# Fitting a minibinder to a Belliella response regulator

Our starting design was a 66-residue minibinder with two helices lying against its target, a response regulator receiver domain-containing protein from Belliella. Every structure and outcome here came from computation, with no experiments behind it, so all effects on binding are predictions.

Target sequence: MVAIDILLVEDNSSDAELSLRAIKKYDSGLQVLHLEDGEKVLHFIKNSKDKYNINSLKLIILDLKIPKINGLEVLAFIKESSQFKNTPIVMLTSSMEEKDIEAAFKKGVNSYLVKPMIYEEYTKMMHEMLQYWIDYYHNSQQDE

Starting binder: MIEEYIKKFARTFRLMSKVIKILKERIKENPDQPHLVEGSIPFQLWQFSREIRKIYKKISKEIKKQ

Modelled complex:
Amino acid sequence: MVAIDILLVEDNSSDAELSLRAIKKYDSGLQVLHLEDGEKVLHFIKNSKDKYNINSLKLIILDLKIPKINGLEVLAFIKESSQFKNTPIVMLTSSMEEKDIEAAFKKGVNSYLVKPMIYEEYTKMMHEMLQYWIDYYHNSQQDE
Amino acid sequence: MIEEYIKKFARTFRLMSKVIKILKERIKENPDQPHLVEGSIPFQLWQFSREIRKIYKKISKEIKKQ
């Protein structure tokens, strides 16, 4: 059974590579599952207990614009799931539209980050998000 | 242009206000998840503050050119 720390949902291979590289630079021990579309995410949620140790999942990074089932629909499905409803979800996307931001927060997203165009800013934003949600938030929940 | 940066500043403040209002309503509606929703506020405020600080630096630089 494979332990997963981060679920990365991203269809763009260049952006996925940037995110994966940033995560590995931050902490090479973090285990990342990368899925490229919304149908794969739904399949993961329905079948995750068979292949993965989902109790270790600390963070979901979700792009808004992904094929098949879009990111807002995936967000709603995750939040209805008893297994993942308490897992932090960060939207990481190119969309700056206010309607998308508002919809994401109303559907339960924890943070909405707009992808920077510059590699160094992208990496810095990723590391700040990981420091907050993985190291600060998750560990504060374990100290009970 | 300074005018464009001022518009971006105003938009950022408006958006921040809307997001905080939504998060406050979620806290009321989801009492079984207070830490997760409350945890969203500090990080998102930090992100908005960084955007505001970037805009301020650009405005300051434009004023010094005059």

The binder's first helix ran along the target's I101 and F105, touching them with L15, V19, I22 and L23. Binder R11 and K18 paired with nearby glutamates, while R26 hydrogen-bonded to the target backbone at F105, G108 and V109. On the second helix, L36 and S40 met target N110, F43 lay between a target strand and helix, and Q44 bonded to the backbone of target Y112.

Each mutant was built on the best design so far, the reference, and ranked against it. Positions up to 66 below are the binder's, and all higher numbers are the target's.

## S40N and W46Y

Changing S to N at position 40 and W to Y at position 46 gave a mutant that ranked lower. It could not be placed reliably on the target, so we had no new contacts to read. S40 had hydrogen-bonded to target N110, whereas W46 only grazed E128. Crowding at position 40 was plausible, but either mutation could have been responsible.

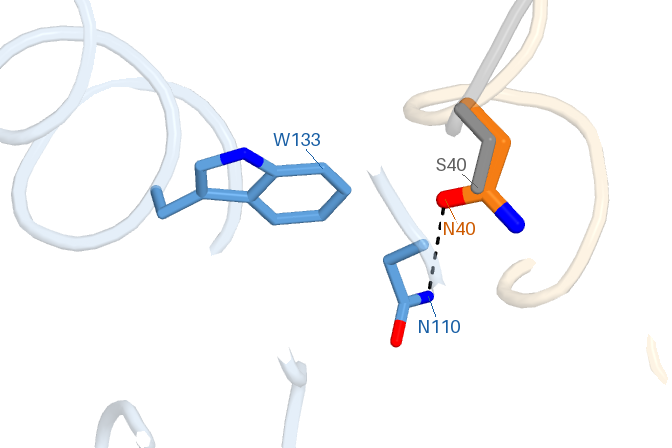
S to N at position 40 near target N110 and W133, with the old side chain gray, the new one orange and target residues blue. These views use one predicted model apiece and draw its polar contacts as dashes; the text counts only contacts that most of the models share.

## I22M and W46R

With I to M at position 22 and W to R at position 46, the design ranked lower, and its placement was again uncertain. I22 had rested against target E102, F105 and K106. Flexible methionine may have filled that space less well, though its effect could not be separated from the arginine's.

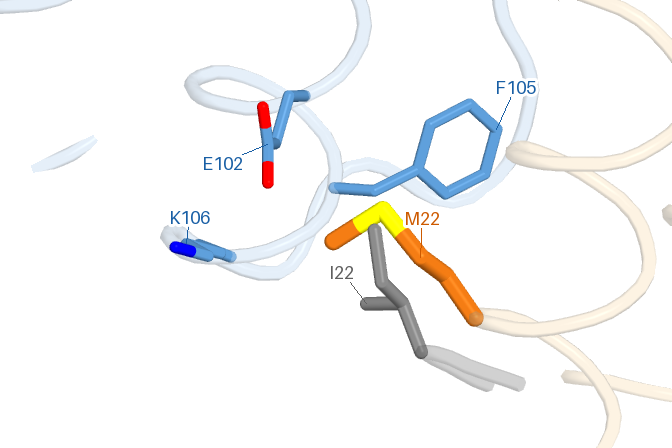
I to M at position 22, beside target E102, F105 and K106.

## G39E

The single mutation G to E at position 39 ranked higher and became the reference. Glycine had offered only a backbone hydrogen bond to target Y132. Glutamate kept it, added another bond to Y132, and lay against W133, Y136 and Y137. Binder H35 also gained a bond to Q141, although L36 lost its backbone bond to N110 and F43 left L113. The likely benefit was a side chain reaching previously unused aromatic surface; glutamate also suits a helix better than glycine does.

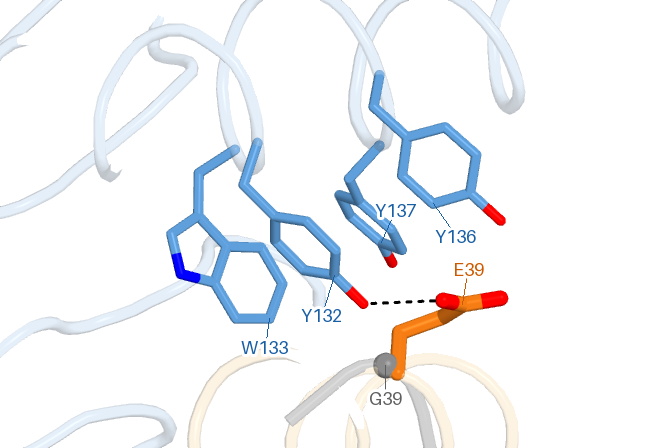
G to E at position 39, among target Y132, W133, Y136 and Y137.

## R11K

Swapping R to K at position 11 left the rank about unchanged, and the reference stayed. By then this first-helix arginine only brushed target M96 and E98, and lysine made no lasting contact. There was apparently little to lose.

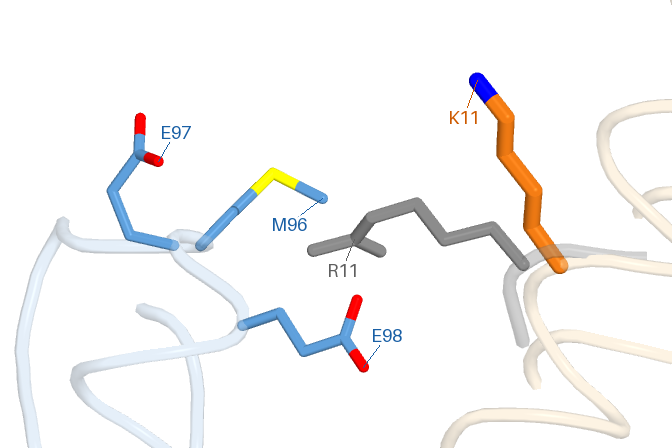
R to K at position 11, near target M96, E97 and E98.

## Q47N

The mutant with Q to N at position 47 ranked about level and was not kept. Both amides touched target L113, a nonpolar side chain that offers neither a hydrogen bond. Binder F43 and W46 gained packing while R50 lost its salt bridge to E128, so the shifts may have cancelled.

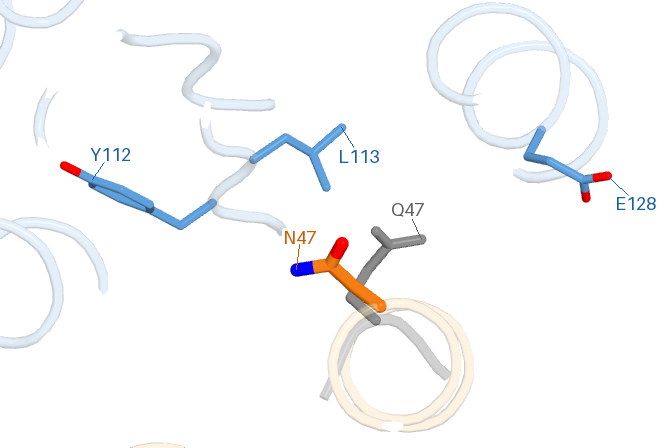
Q to N at position 47, near target Y112, L113 and E128.

## K18N and S40Q

Combining K to N at position 18 with S to Q at position 40 ranked far lower. No trustworthy binding arrangement emerged. The mutations removed a lysine paired with target E102 and enlarged the serine nestled against N110. This second failure with a larger residue at 40 suggested limited room, without proving it.

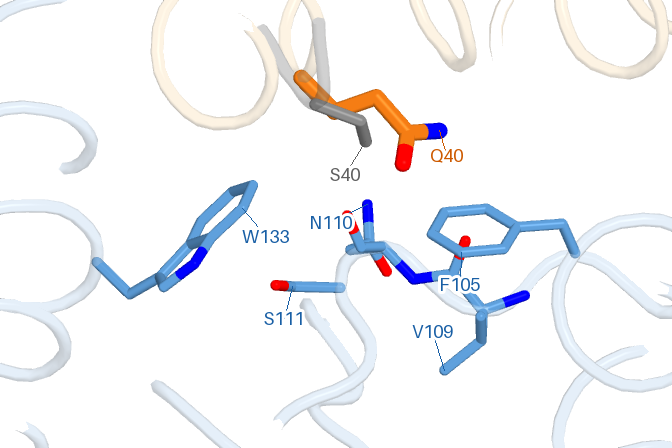
S to Q at position 40, with target F105, V109, N110, S111 and W133.

## L23F and I52L

A higher rank came from L to F at position 23 with I to L at position 52, and both were carried forward. Phenylalanine touched target F105 as leucine had, perhaps gaining from ring-to-ring packing. Position 52 had no steady target contact either way, but could have affected the binder's own fold. Elsewhere, binder E39 gained a bond to Y136, and S40 took over its contact with W133.

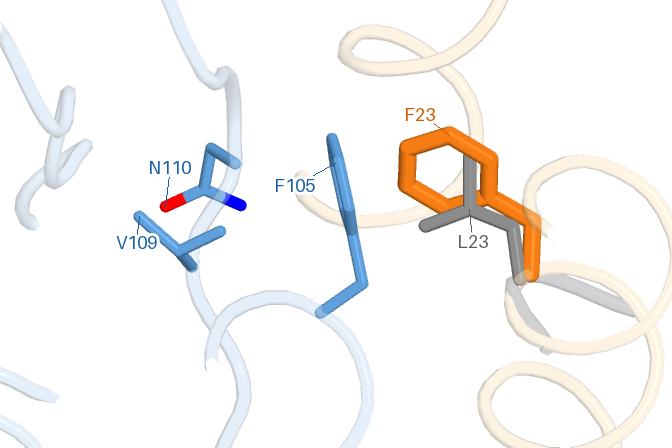
L to F at position 23, beside target F105, V109 and N110.

## I20V

Trimming I to V at position 20 made no real difference to the rank, so isoleucine stayed. Neither residue steadily touched the target from this spot on the first helix, which fitted the neutral outcome.

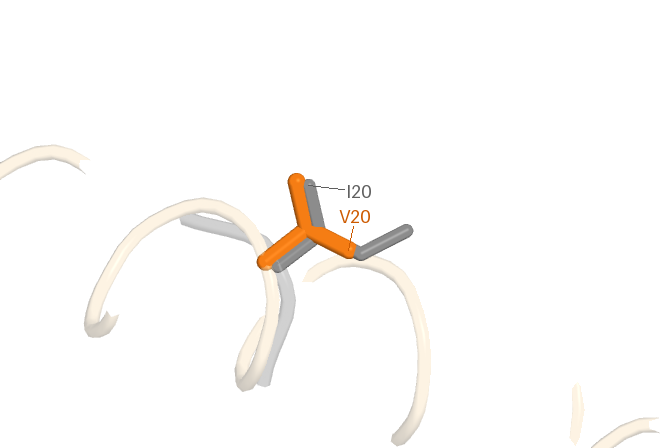
I to V at position 20, with no target residue close enough to draw.

## R14H, P42K and R50W

Together, R to H at position 14, P to K at position 42 and R to W at position 50 ranked lower. Binder R14's salt bridge to target E98 became a hydrogen bond, and R50's bridge to E128 gave way to tryptophan resting on K124. Position 42 only skimmed the target before and after. Giving up charge pairs with this acidic surface may have been the cost, though no mutation was isolated.

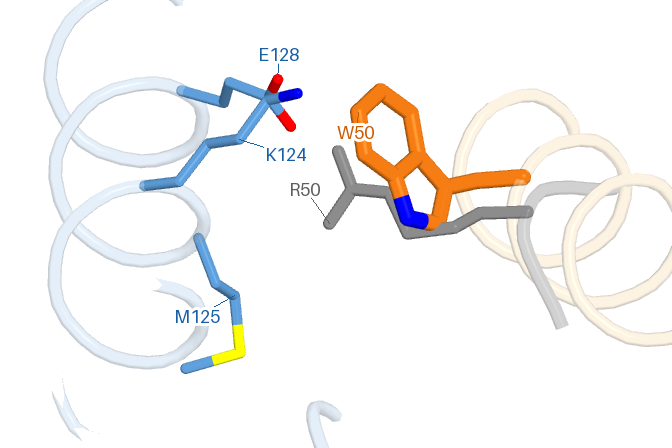
R to W at position 50, near target K124, M125 and E128.

## R26V and S40M

The mutant carrying R to V at position 26 and S to M at position 40 ranked far lower. Its position on the target could not be predicted with confidence. Valine cannot supply arginine's side-chain hydrogen bonds to the target backbone, and methionine put bulk where serine had fitted against N110 and W133. Either could have unseated the binder.

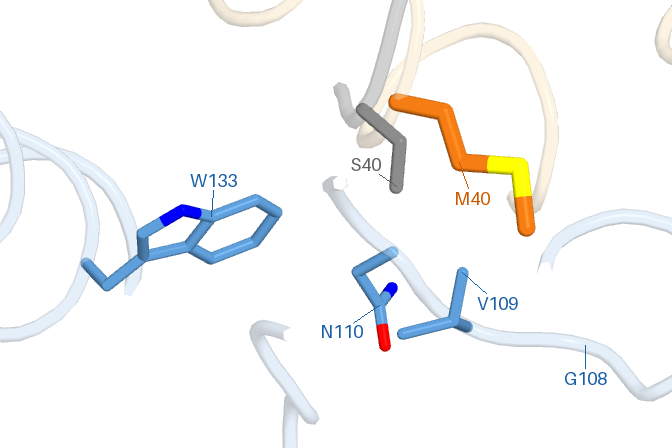
S to M at position 40, among target G108, V109, N110 and W133.

## L15I and Q47V

Changing L to I at position 15 and Q to V at position 47 ranked higher, giving a new reference. The partners stayed the same: target E98 and I101 for position 15, and L113 for position 47. Where asparagine had changed little, nonpolar valine plausibly matched that leucine better. Still, the contacts did not clearly explain the gain, and isoleucine may have contributed.

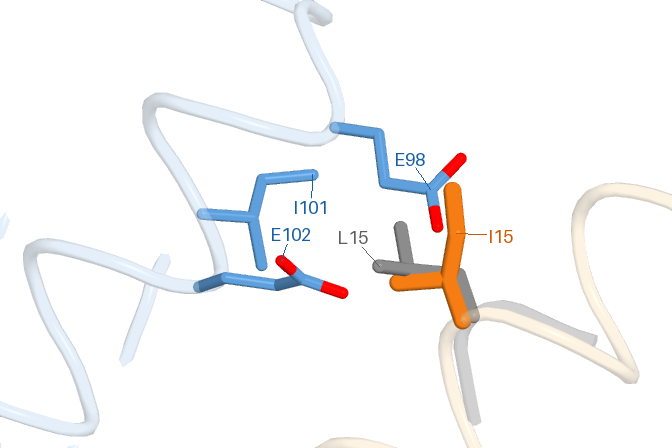
L to I at position 15, beside target E98, I101 and E102.

## K18I, F23L and L36D

The rank fell with K to I at position 18, F to L at position 23 and L to D at position 36. Isoleucine touched target E98 and E102 without lysine's salt bridges, and position 23 lost its ring beside F105. L36 had nestled among target N86, P88, N110, W133 and Y137; aspartate traded that packing for hydrogen bonds to N110 and Y137. Those may not have repaid the cost of shielding a charge from water, although the blame could have been shared.

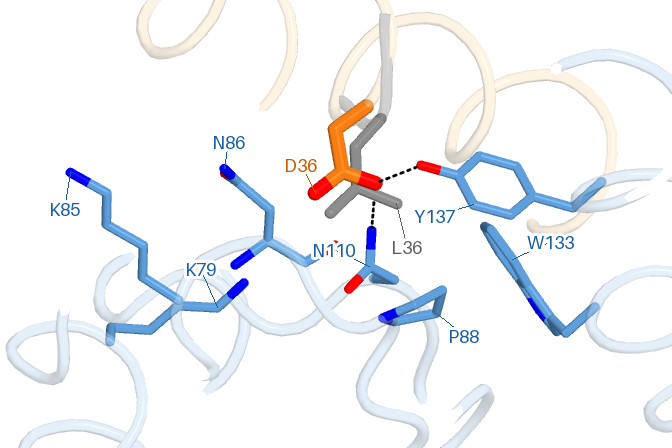
L to D at position 36, with target K79, K85, N86, P88, N110, W133 and Y137.

## K18H and V19I

Pairing K to H at position 18 with V to I at position 19 also ranked lower. Histidine merely touched target E102, where lysine had formed salt bridges with it and E98. Isoleucine kept valine's contact with F105 and reached I101 too. A poorly fitting histidine or crowding by isoleucine could have explained the drop.

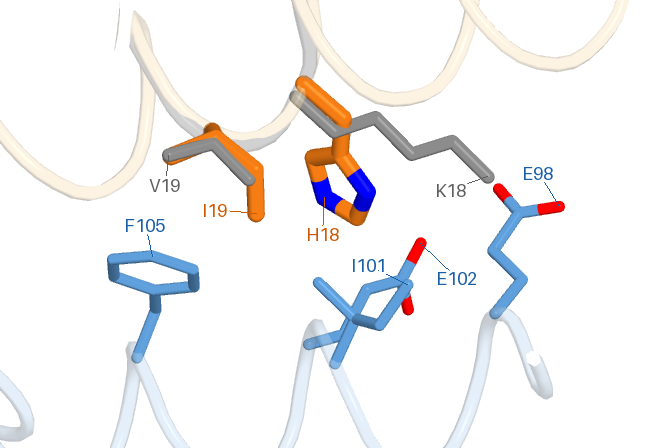
K to H at position 18 and V to I at position 19, facing target E98, I101, E102 and F105.

## I22W

On its own, I to W at position 22 ranked lower. Tryptophan kept isoleucine's contacts with target F105 and K106 and added E102. But binder R26, one helical turn away, lost its bond to the F105 backbone, and S40 came off W133. The large ring probably disturbed its neighbors more than its extra contact was worth.

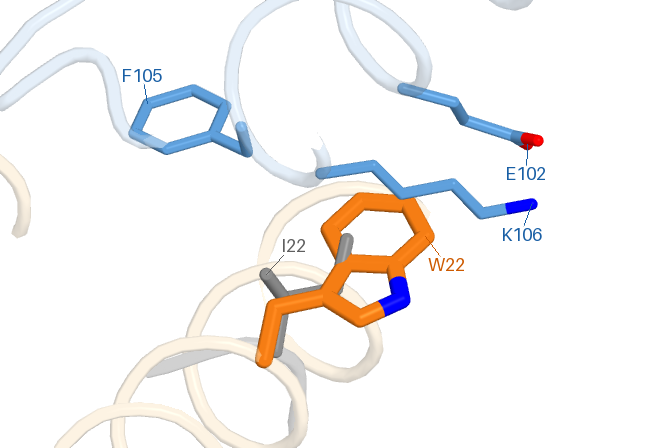
I to W at position 22, against target E102, F105 and K106.

## K18L, E39H and R50Y

With K to L at position 18, E to H at position 39 and R to Y at position 50, the rank held about steady, and the reference was retained. Leucine exchanged salt bridges for packing on target E102. Histidine kept the backbone bond to Y132 but lost glutamate's additional one. Tyrosine bonded to E121 and lay against M125, where arginine had made only glancing contact. Gains and losses may have balanced, as binder L36 also slipped from P88 and N110.

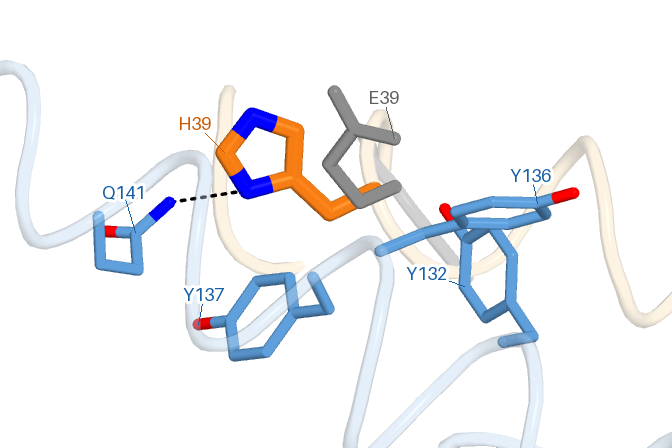
E to H at position 39, near target Y132, Y136, Y137 and Q141.

## I2L, K18L and W46Y

The combination of I to L at position 2, K to L at position 18 and W to Y at position 46 ranked higher and became the reference. Position 2 had no steady target contact before or after. L18 lay against target E98 and E102, so lysine's salt bridges were dispensable here. Y46 kept tryptophan's packing on E128 and added a hydrogen bond, a natural role for its hydroxyl. None earned sole credit, but tyrosine's acceptance pointed further toward position 40 as the first mutant's problem.

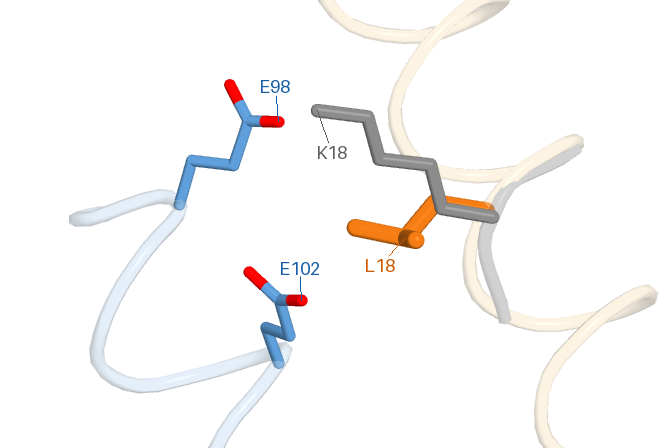
K to L at position 18, facing target E98 and E102.

## K8L

Replacing K to L at position 8 left the design ranked about the same, and lysine stayed. Neither side chain held on to the target, so the added hydrophobic surface apparently had nothing to meet.

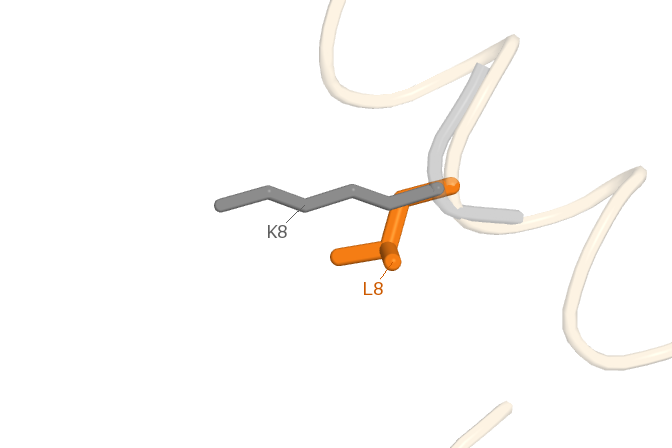
K to L at position 8, with no target residue within drawing range.

## What the predictions favor

The best design overall ranked far higher than the start and had a confidently predicted interface. It carried the new residues L2, I15, L18, F23, E39, Y46, V47 and L52.

Final binder: MLEEYIKKFARTFRIMSLVIKIFKERIKENPDQPHLVEESIPFQLYVFSRELRKIYKKISKEIKKQ

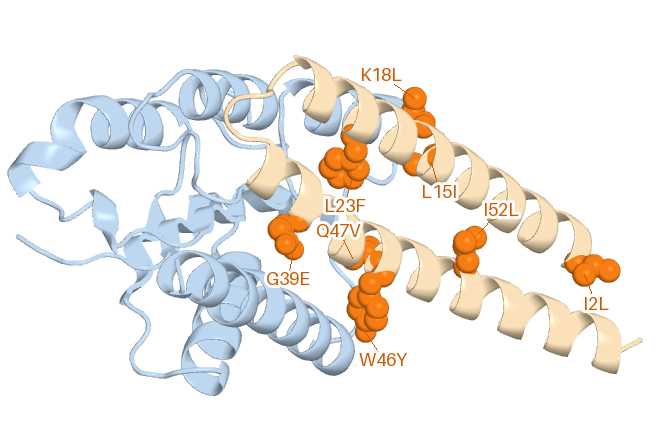
The final complex, with the target pale blue, the binder pale orange and the changed side chains as orange spheres.

On the first helix, the predictions favored nonpolar side chains over target I101 and F105: binder I15, V19, I22 and F23. R26 bonded to the target backbone, and R14 paired with E98. Position 18 accepted lysine or leucine.

On the second helix, they favored hydrophobic L36 near target P88 and W133, and small, polar S40 against N110. F43 covered M129 and Y132, Q44 bonded to the Y112 backbone, and nonpolar V47 met L113. Y46 and R50 engaged E128, with K54 pairing with E121. The only gain traced to a single mutation came from E39, which both bonded to and packed against the target's tyrosine-rich patch.

The clearest thing to avoid was tryptophan at position 22. Every larger residue tried at 40 accompanied the loss of a reliable predicted complex, though always alongside another mutation. Aspartate at 36 and removal of R26 were likewise suspect without being isolated. Overall, the predictions favored close-fitting nonpolar side chains that left room for the neighboring hydrogen bonds.